Substitutions in a minibinder directed at a retroviral peptidase domain

This site, on the peptidase A2 domain of the gibbon ape leukemia virus Gag-Pol polyprotein, posed a mixed chemical problem: strand edges needed hydrogen-bond partners, while nonpolar side chains lay among basic residues and polar loops.

Target sequence: IEFLVDTGAEHSVLTQPMGKVGSRRTVVEGATGSKVYPWTTKRLLKIGHKQVTHSFLVIPECPAPLLGRDL

Starting binder, 78 residues: SALLHVPFRFRPRDPAYSGPNAPTFTVDSDGRVRFENARLIPPELRAAAREFDADIQRVRELADKYGYEGTATIRPEQ

All structures and outcomes were computed, not measured. Below, target residues are labelled as such, and all others belong to the binder. Each design was made from the current lead, initially the starting binder, and substitutions were carried forward only where stated.

S29A and D30G, placed in the current lead, shifted predicted binding slightly unfavorably. In this loop, A29 lost a backbone hydrogen bond to target K46, and G30 lost the salt bridge to that lysine while keeping its backbone bond to target H49. Weaker engagement of the lysine may have explained the decline.

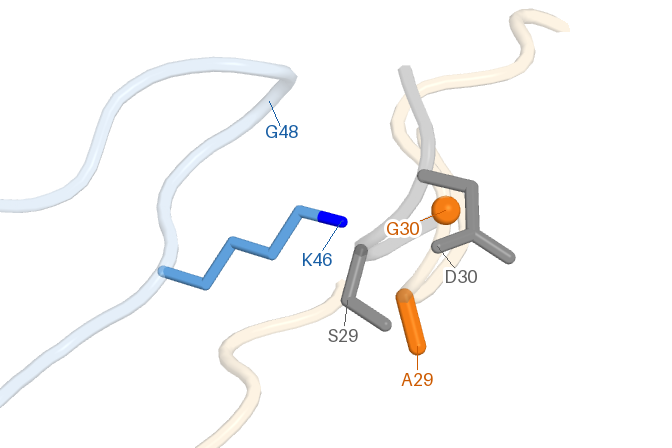
S29A and D30G beside target K46 and G48, with old side chains gray, new ones orange and target residues blue. These views use one predicted model apiece and draw its polar contacts as dashes; the text follows the consensus of the predictions, so the two can differ.

According to the prediction, the S29P and Q57E variant bound worse than the current lead. Loop residue S29 had bonded through its backbone to target K46, and Q57, in the second helix, to the backbone of target L71. No reliable binding mode emerged. Proline restricts the backbone and glutamate lacks glutamine's side-chain donor, so either could have been responsible.

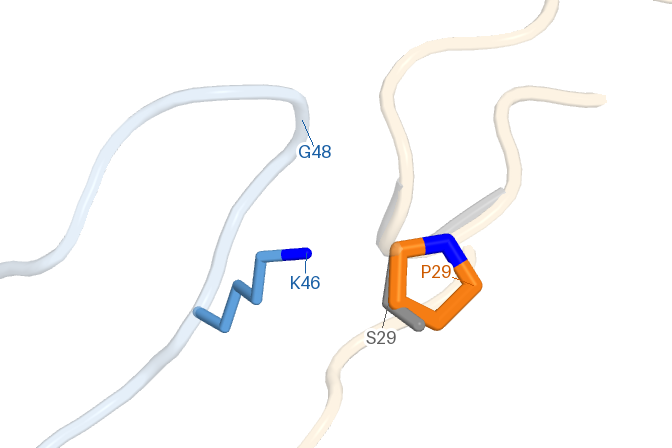
S29P beside target K46 and G48.

D53S with R75L had essentially no predicted effect. Both lay in loops. Serine kept the packing and a hydrogen bond with target H49, gave up contacts with that residue's backbone and target G48, and bonded through its own backbone to target K50. Position 75 stayed peripheral. A smaller polar residue seemed sufficient at 53.

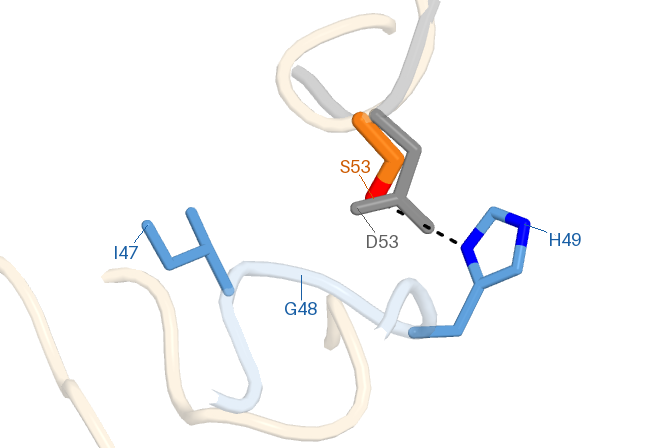
D53S beside target I47, G48 and H49.

In the model, A2P and D30G rendered the binder no more or less adherent. Loop position 2 only grazed target L44 before and after. G30 again gave up the salt bridge to target K46 and kept the backbone bond to target H49, suggesting that the charge pair was dispensable.

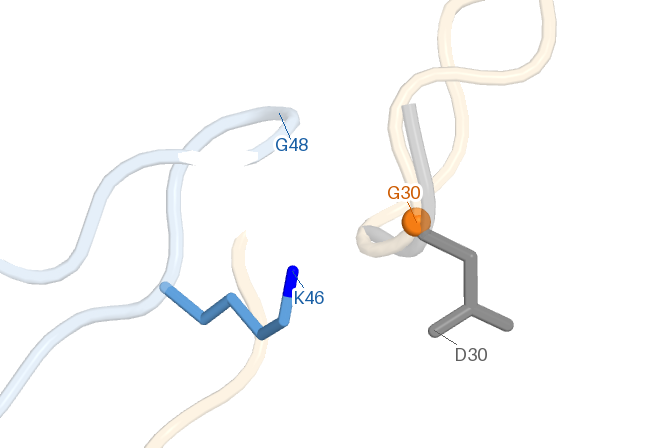
D30G beside target K46 and G48.

The binder was modified by A2F and I74Y, and its predicted affinity fell sharply. A2 had been marginal, whereas I74, in the fourth strand, had paired with the backbone of target I1 and rested against target F3 and M18. The variant could not be placed reliably. A bulky phenol may have crowded this nonpolar patch, although A2F could have contributed.

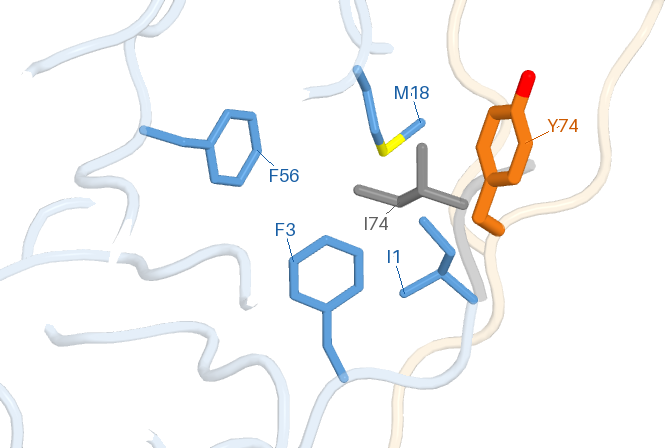
I74Y among target I1, F3, M18 and F56.

Under P7N and R60M, the modelled interface became neither stronger nor weaker. Loop position 7 had no persistent contact either way. R60, in the second helix, had hydrogen-bonded to the backbone of target D6, L67 and G68. Methionine lost those bonds but lay against target V5 and T7, while I56 reached target I47. Nonpolar packing may have offset the polar losses, which included the bond from D64 to target T7.

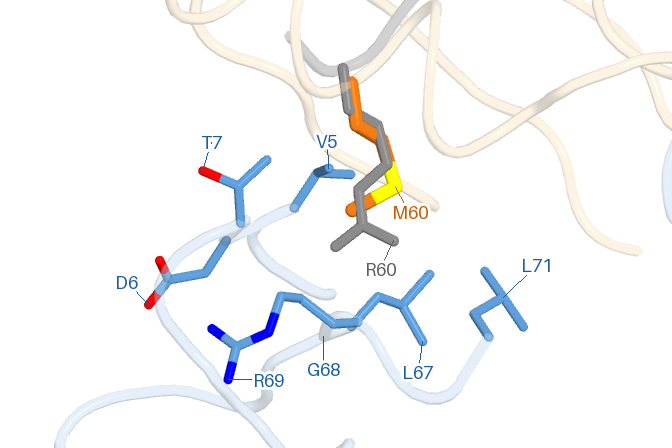
R60M among target V5, D6, T7, L67 and G68.

Introducing L3E and T73F into the current lead shifted predicted binding unfavorably. Loop residue L3 had nestled against target L44, L45, K46 and Q51; glutamate hydrogen-bonded to target Q51 but lost target L45. F73, in the fourth strand, gained packing against target E2. The cost of partly burying a carboxylate was a plausible cause, though the substitutions were not separated.

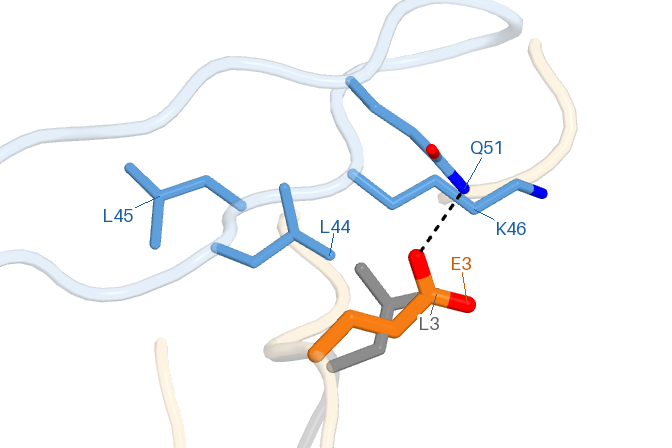
L3E beside target L44, L45, K46 and Q51.

The L3W and G31Q variant was predicted to bind far worse than the current lead. No dependable arrangement was obtained. Tryptophan may have overfilled the leucine's place along the target strand, or glutamine may have strained the third strand, where G31 had skirted target G48 and H49.

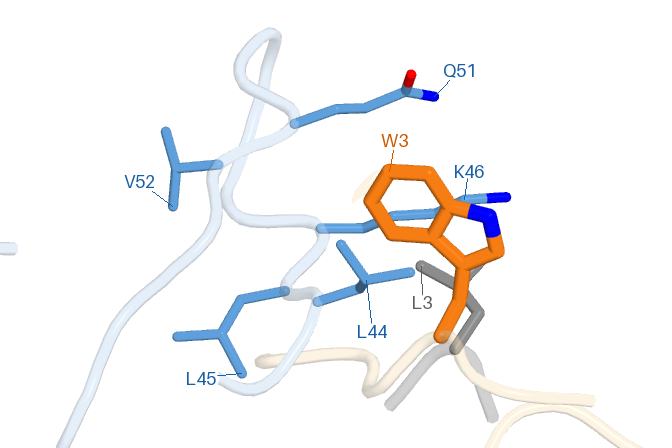
L3W beside target L44, L45, K46, Q51 and V52.

F8L had no appreciable effect on computed binding. In the first strand, F8 had covered target V5, I47 and L67, which the smaller leucine scarcely reached. The links from D30 to target K46 and D64 to target T7 also disappeared. New packing, including A72 against target L67 and F52 against target G48, possibly compensated.

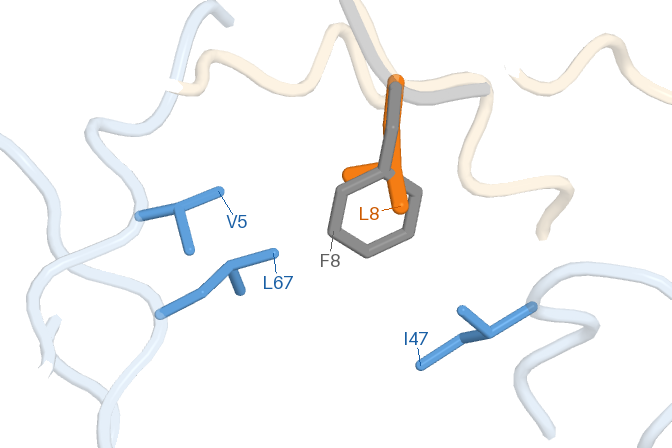
F8L beside target V5, I47 and L67.

L4Q left the binder's predicted hold on the target about the same. Glutamine lost the leucine's contact with target R43 but kept that with target L45, along with backbone pairing to target L44 and K46. This loop position appeared to rely mainly on its backbone.

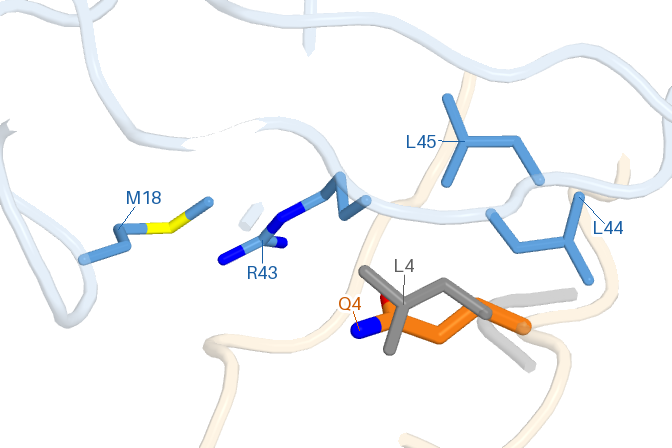
L4Q beside target M18, R43, L44 and L45.

When the binder was modified by S29A and N37R, its predicted affinity rose slightly, and this design became the current lead. A29 lost the backbone bond to target K46, and loop position 37 made no lasting contact as either residue. F52 gained packing against target G48, while D30 lost its salt bridge. These contacts did not clearly explain the gain, particularly as S29A had accompanied a slight decline with D30G.

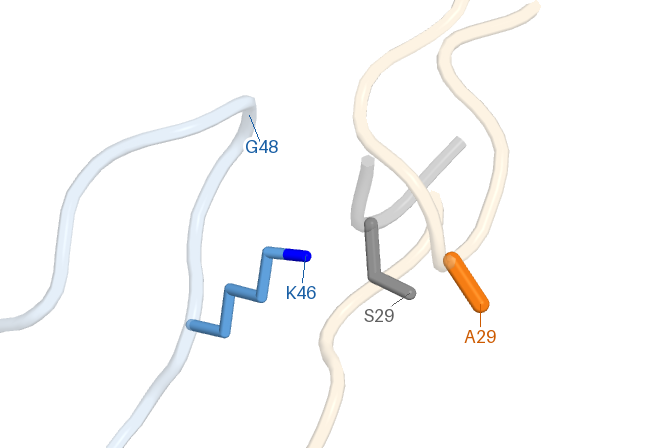
S29A beside target K46 and G48.

Under I74M, the computed interface grew neither stronger nor weaker. Methionine preserved the backbone pairing with target I1 and the packing against target F3 and F56, while contact with target M18 passed to P76. A flexible nonpolar chain appeared to suit this patch about as well as isoleucine.

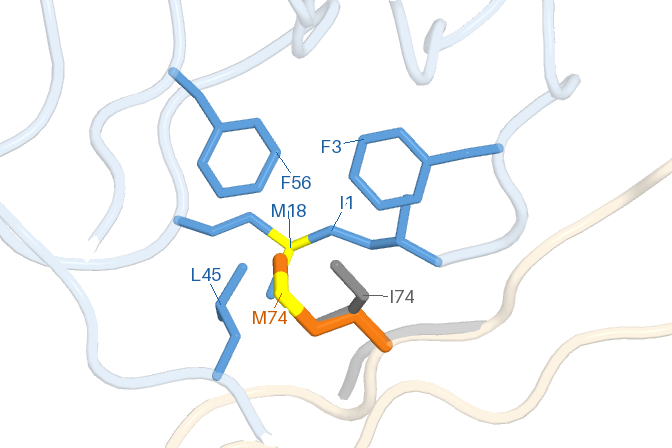
I74M among target I1, F3, M18, L45 and F56.

V27I and I74M, placed together in the current lead, made predicted binding slightly less favorable. M74 retained the isoleucine's contacts, and position 27, in the second strand, still only brushed target G48. However, V6 lost its packing against target L45 and K46. Because I74M alone had been neutral, the added bulk at 27 probably caused the decline, at least alongside methionine.

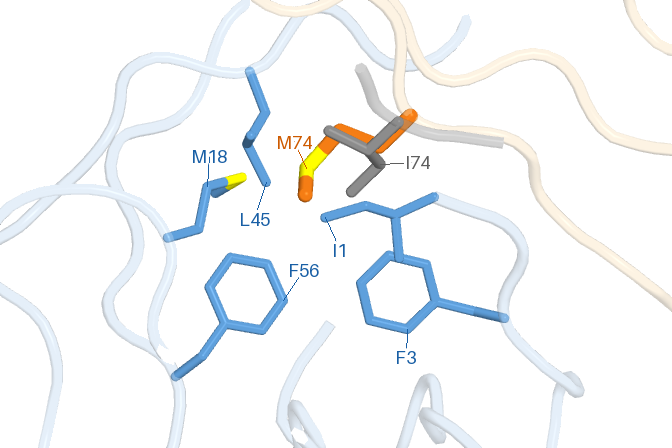
I74M beside target I1, F3, M18, L45 and F56.

By the prediction, the A29S and I74F variant bound worse than the current lead. Its position on the target was uncertain, so new contacts could not be assigned. A29S merely restored the starting loop residue near target K46. Suspicion therefore fell on I74F, whose rigid ring, like tyrosine's, may have fitted poorly against target F3 and F56.

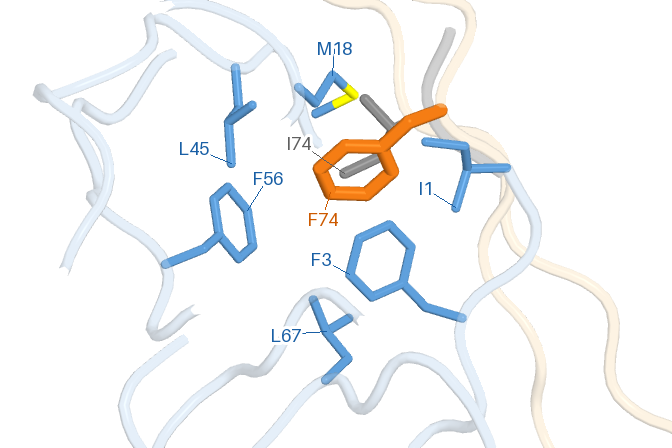
I74F among target I1, F3, M18, L45, F56 and L67.

L4F with G70V was unfavorable for predicted binding, and no trustworthy complex resulted. L4 had paired with the backbone of target L44 and K46, and G70, in the fourth strand, with that of target V5. A branched side chain in place of glycine could have obstructed the close approach of the strands, though the ring at 4 might also have interfered.

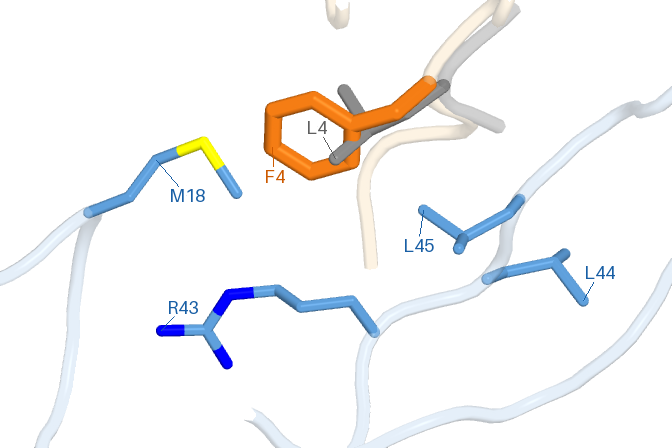
L4F beside target M18, R43, L44 and L45.

In the model, R60K and E77D rendered the binder far more adherent, and both entered the current lead. Lysine kept hydrogen bonds to the backbone of target G68 and L71, lost those to target D6 and L67, and lay against target T7 as well as V5. In the terminal loop, the shorter D77 lost the salt bridge to target R43, while P76 gained contact with target M18. Lysine may have fitted the target loops better, but the contacts did not account for so large a gain, and neither substitution was tested alone.

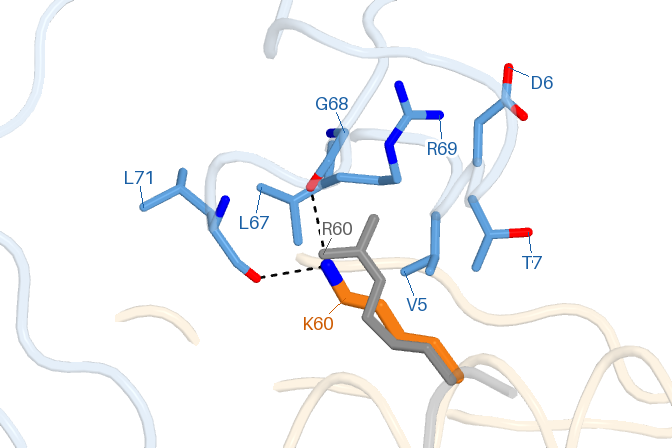
R60K among target V5, D6, T7, L67, G68 and L71.

The binder was altered by Q57F and G70W, and its expected affinity fell steeply. No credible placement was found. Phenylalanine could not reproduce the glutamine's hydrogen bond to the backbone of target L71, and tryptophan may have blocked strand pairing at target V5. Both positions had featured in earlier declines, so the cause remained ambiguous.

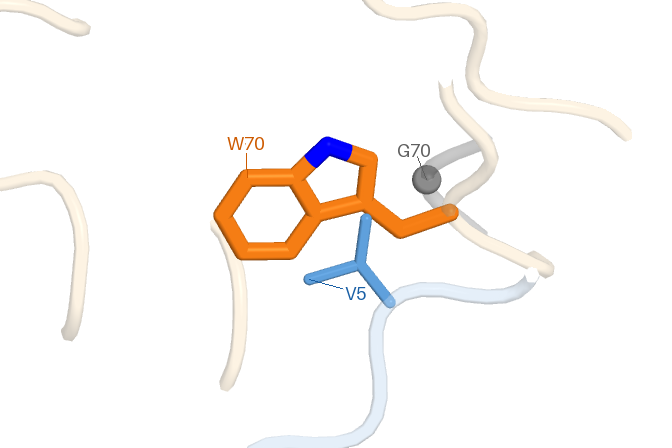
G70W beside target V5.

Under E61A, the predicted interface became slightly stronger, and the substitution was kept. E61, in the second helix, had only marginal contact with target T7, and alanine made no persistent contact. The contacts offered no explanation, although alanine's preference for helices might have steadied neighboring K60.

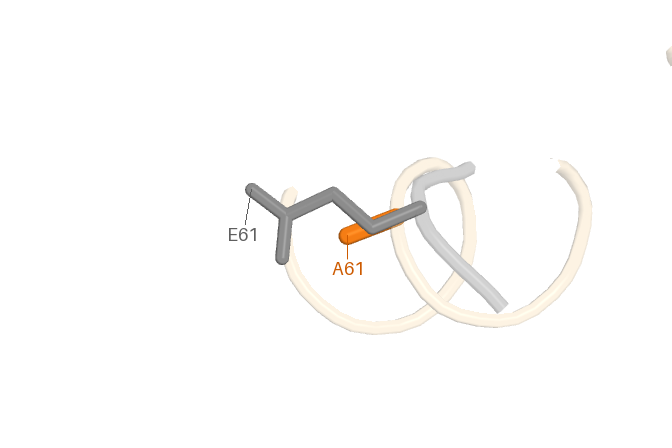
E61A, with no target residue near enough to be drawn.

This design was the best overall. It carried S29A, N37R, R60K, E61A and E77D, had a confidently modelled interface, and was predicted to bind far better than the starting binder.

Final sequence: SALLHVPFRFRPRDPAYSGPNAPTFTVDADGRVRFERARLIPPELRAAAREFDADIQRVKALADKYGYEGTATIRPDQ

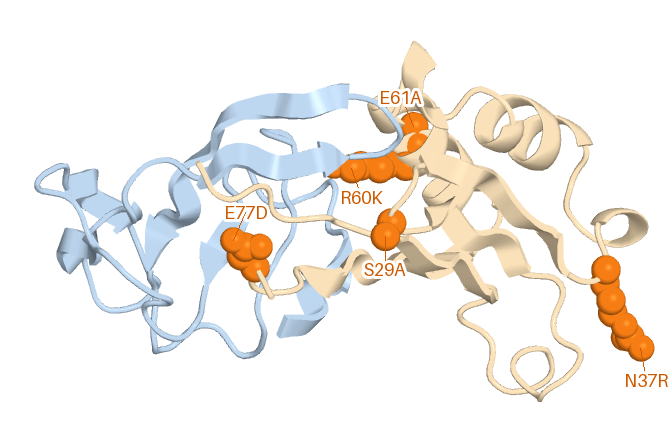
The final complex, with the target pale blue, the binder pale orange and side chains that differ from the start as orange spheres.

Overall, the predictions favored a binder that satisfied the target's strand edges, pairing L4 and V6 with target L44 and K46, and G70, A72 and I74 with target V5, F3 and I1. Around these bonds they favored moderately sized nonpolar side chains, with leucine at 3, isoleucine or methionine at 74, and phenylalanine or leucine at 8. The target loops were engaged by aspartate or serine at 53, glutamine at 57 and aspartate at 64, and the best design combined lysine at 60 with alanine at 61 and aspartate at 77. Salt bridges to target K46 and R43 appeared dispensable. Judging only from paired substitutions, the predictions disfavored aromatic rings at 74, glutamate or tryptophan at 3, proline at 29, replacement of Q57, and bulk in place of G70.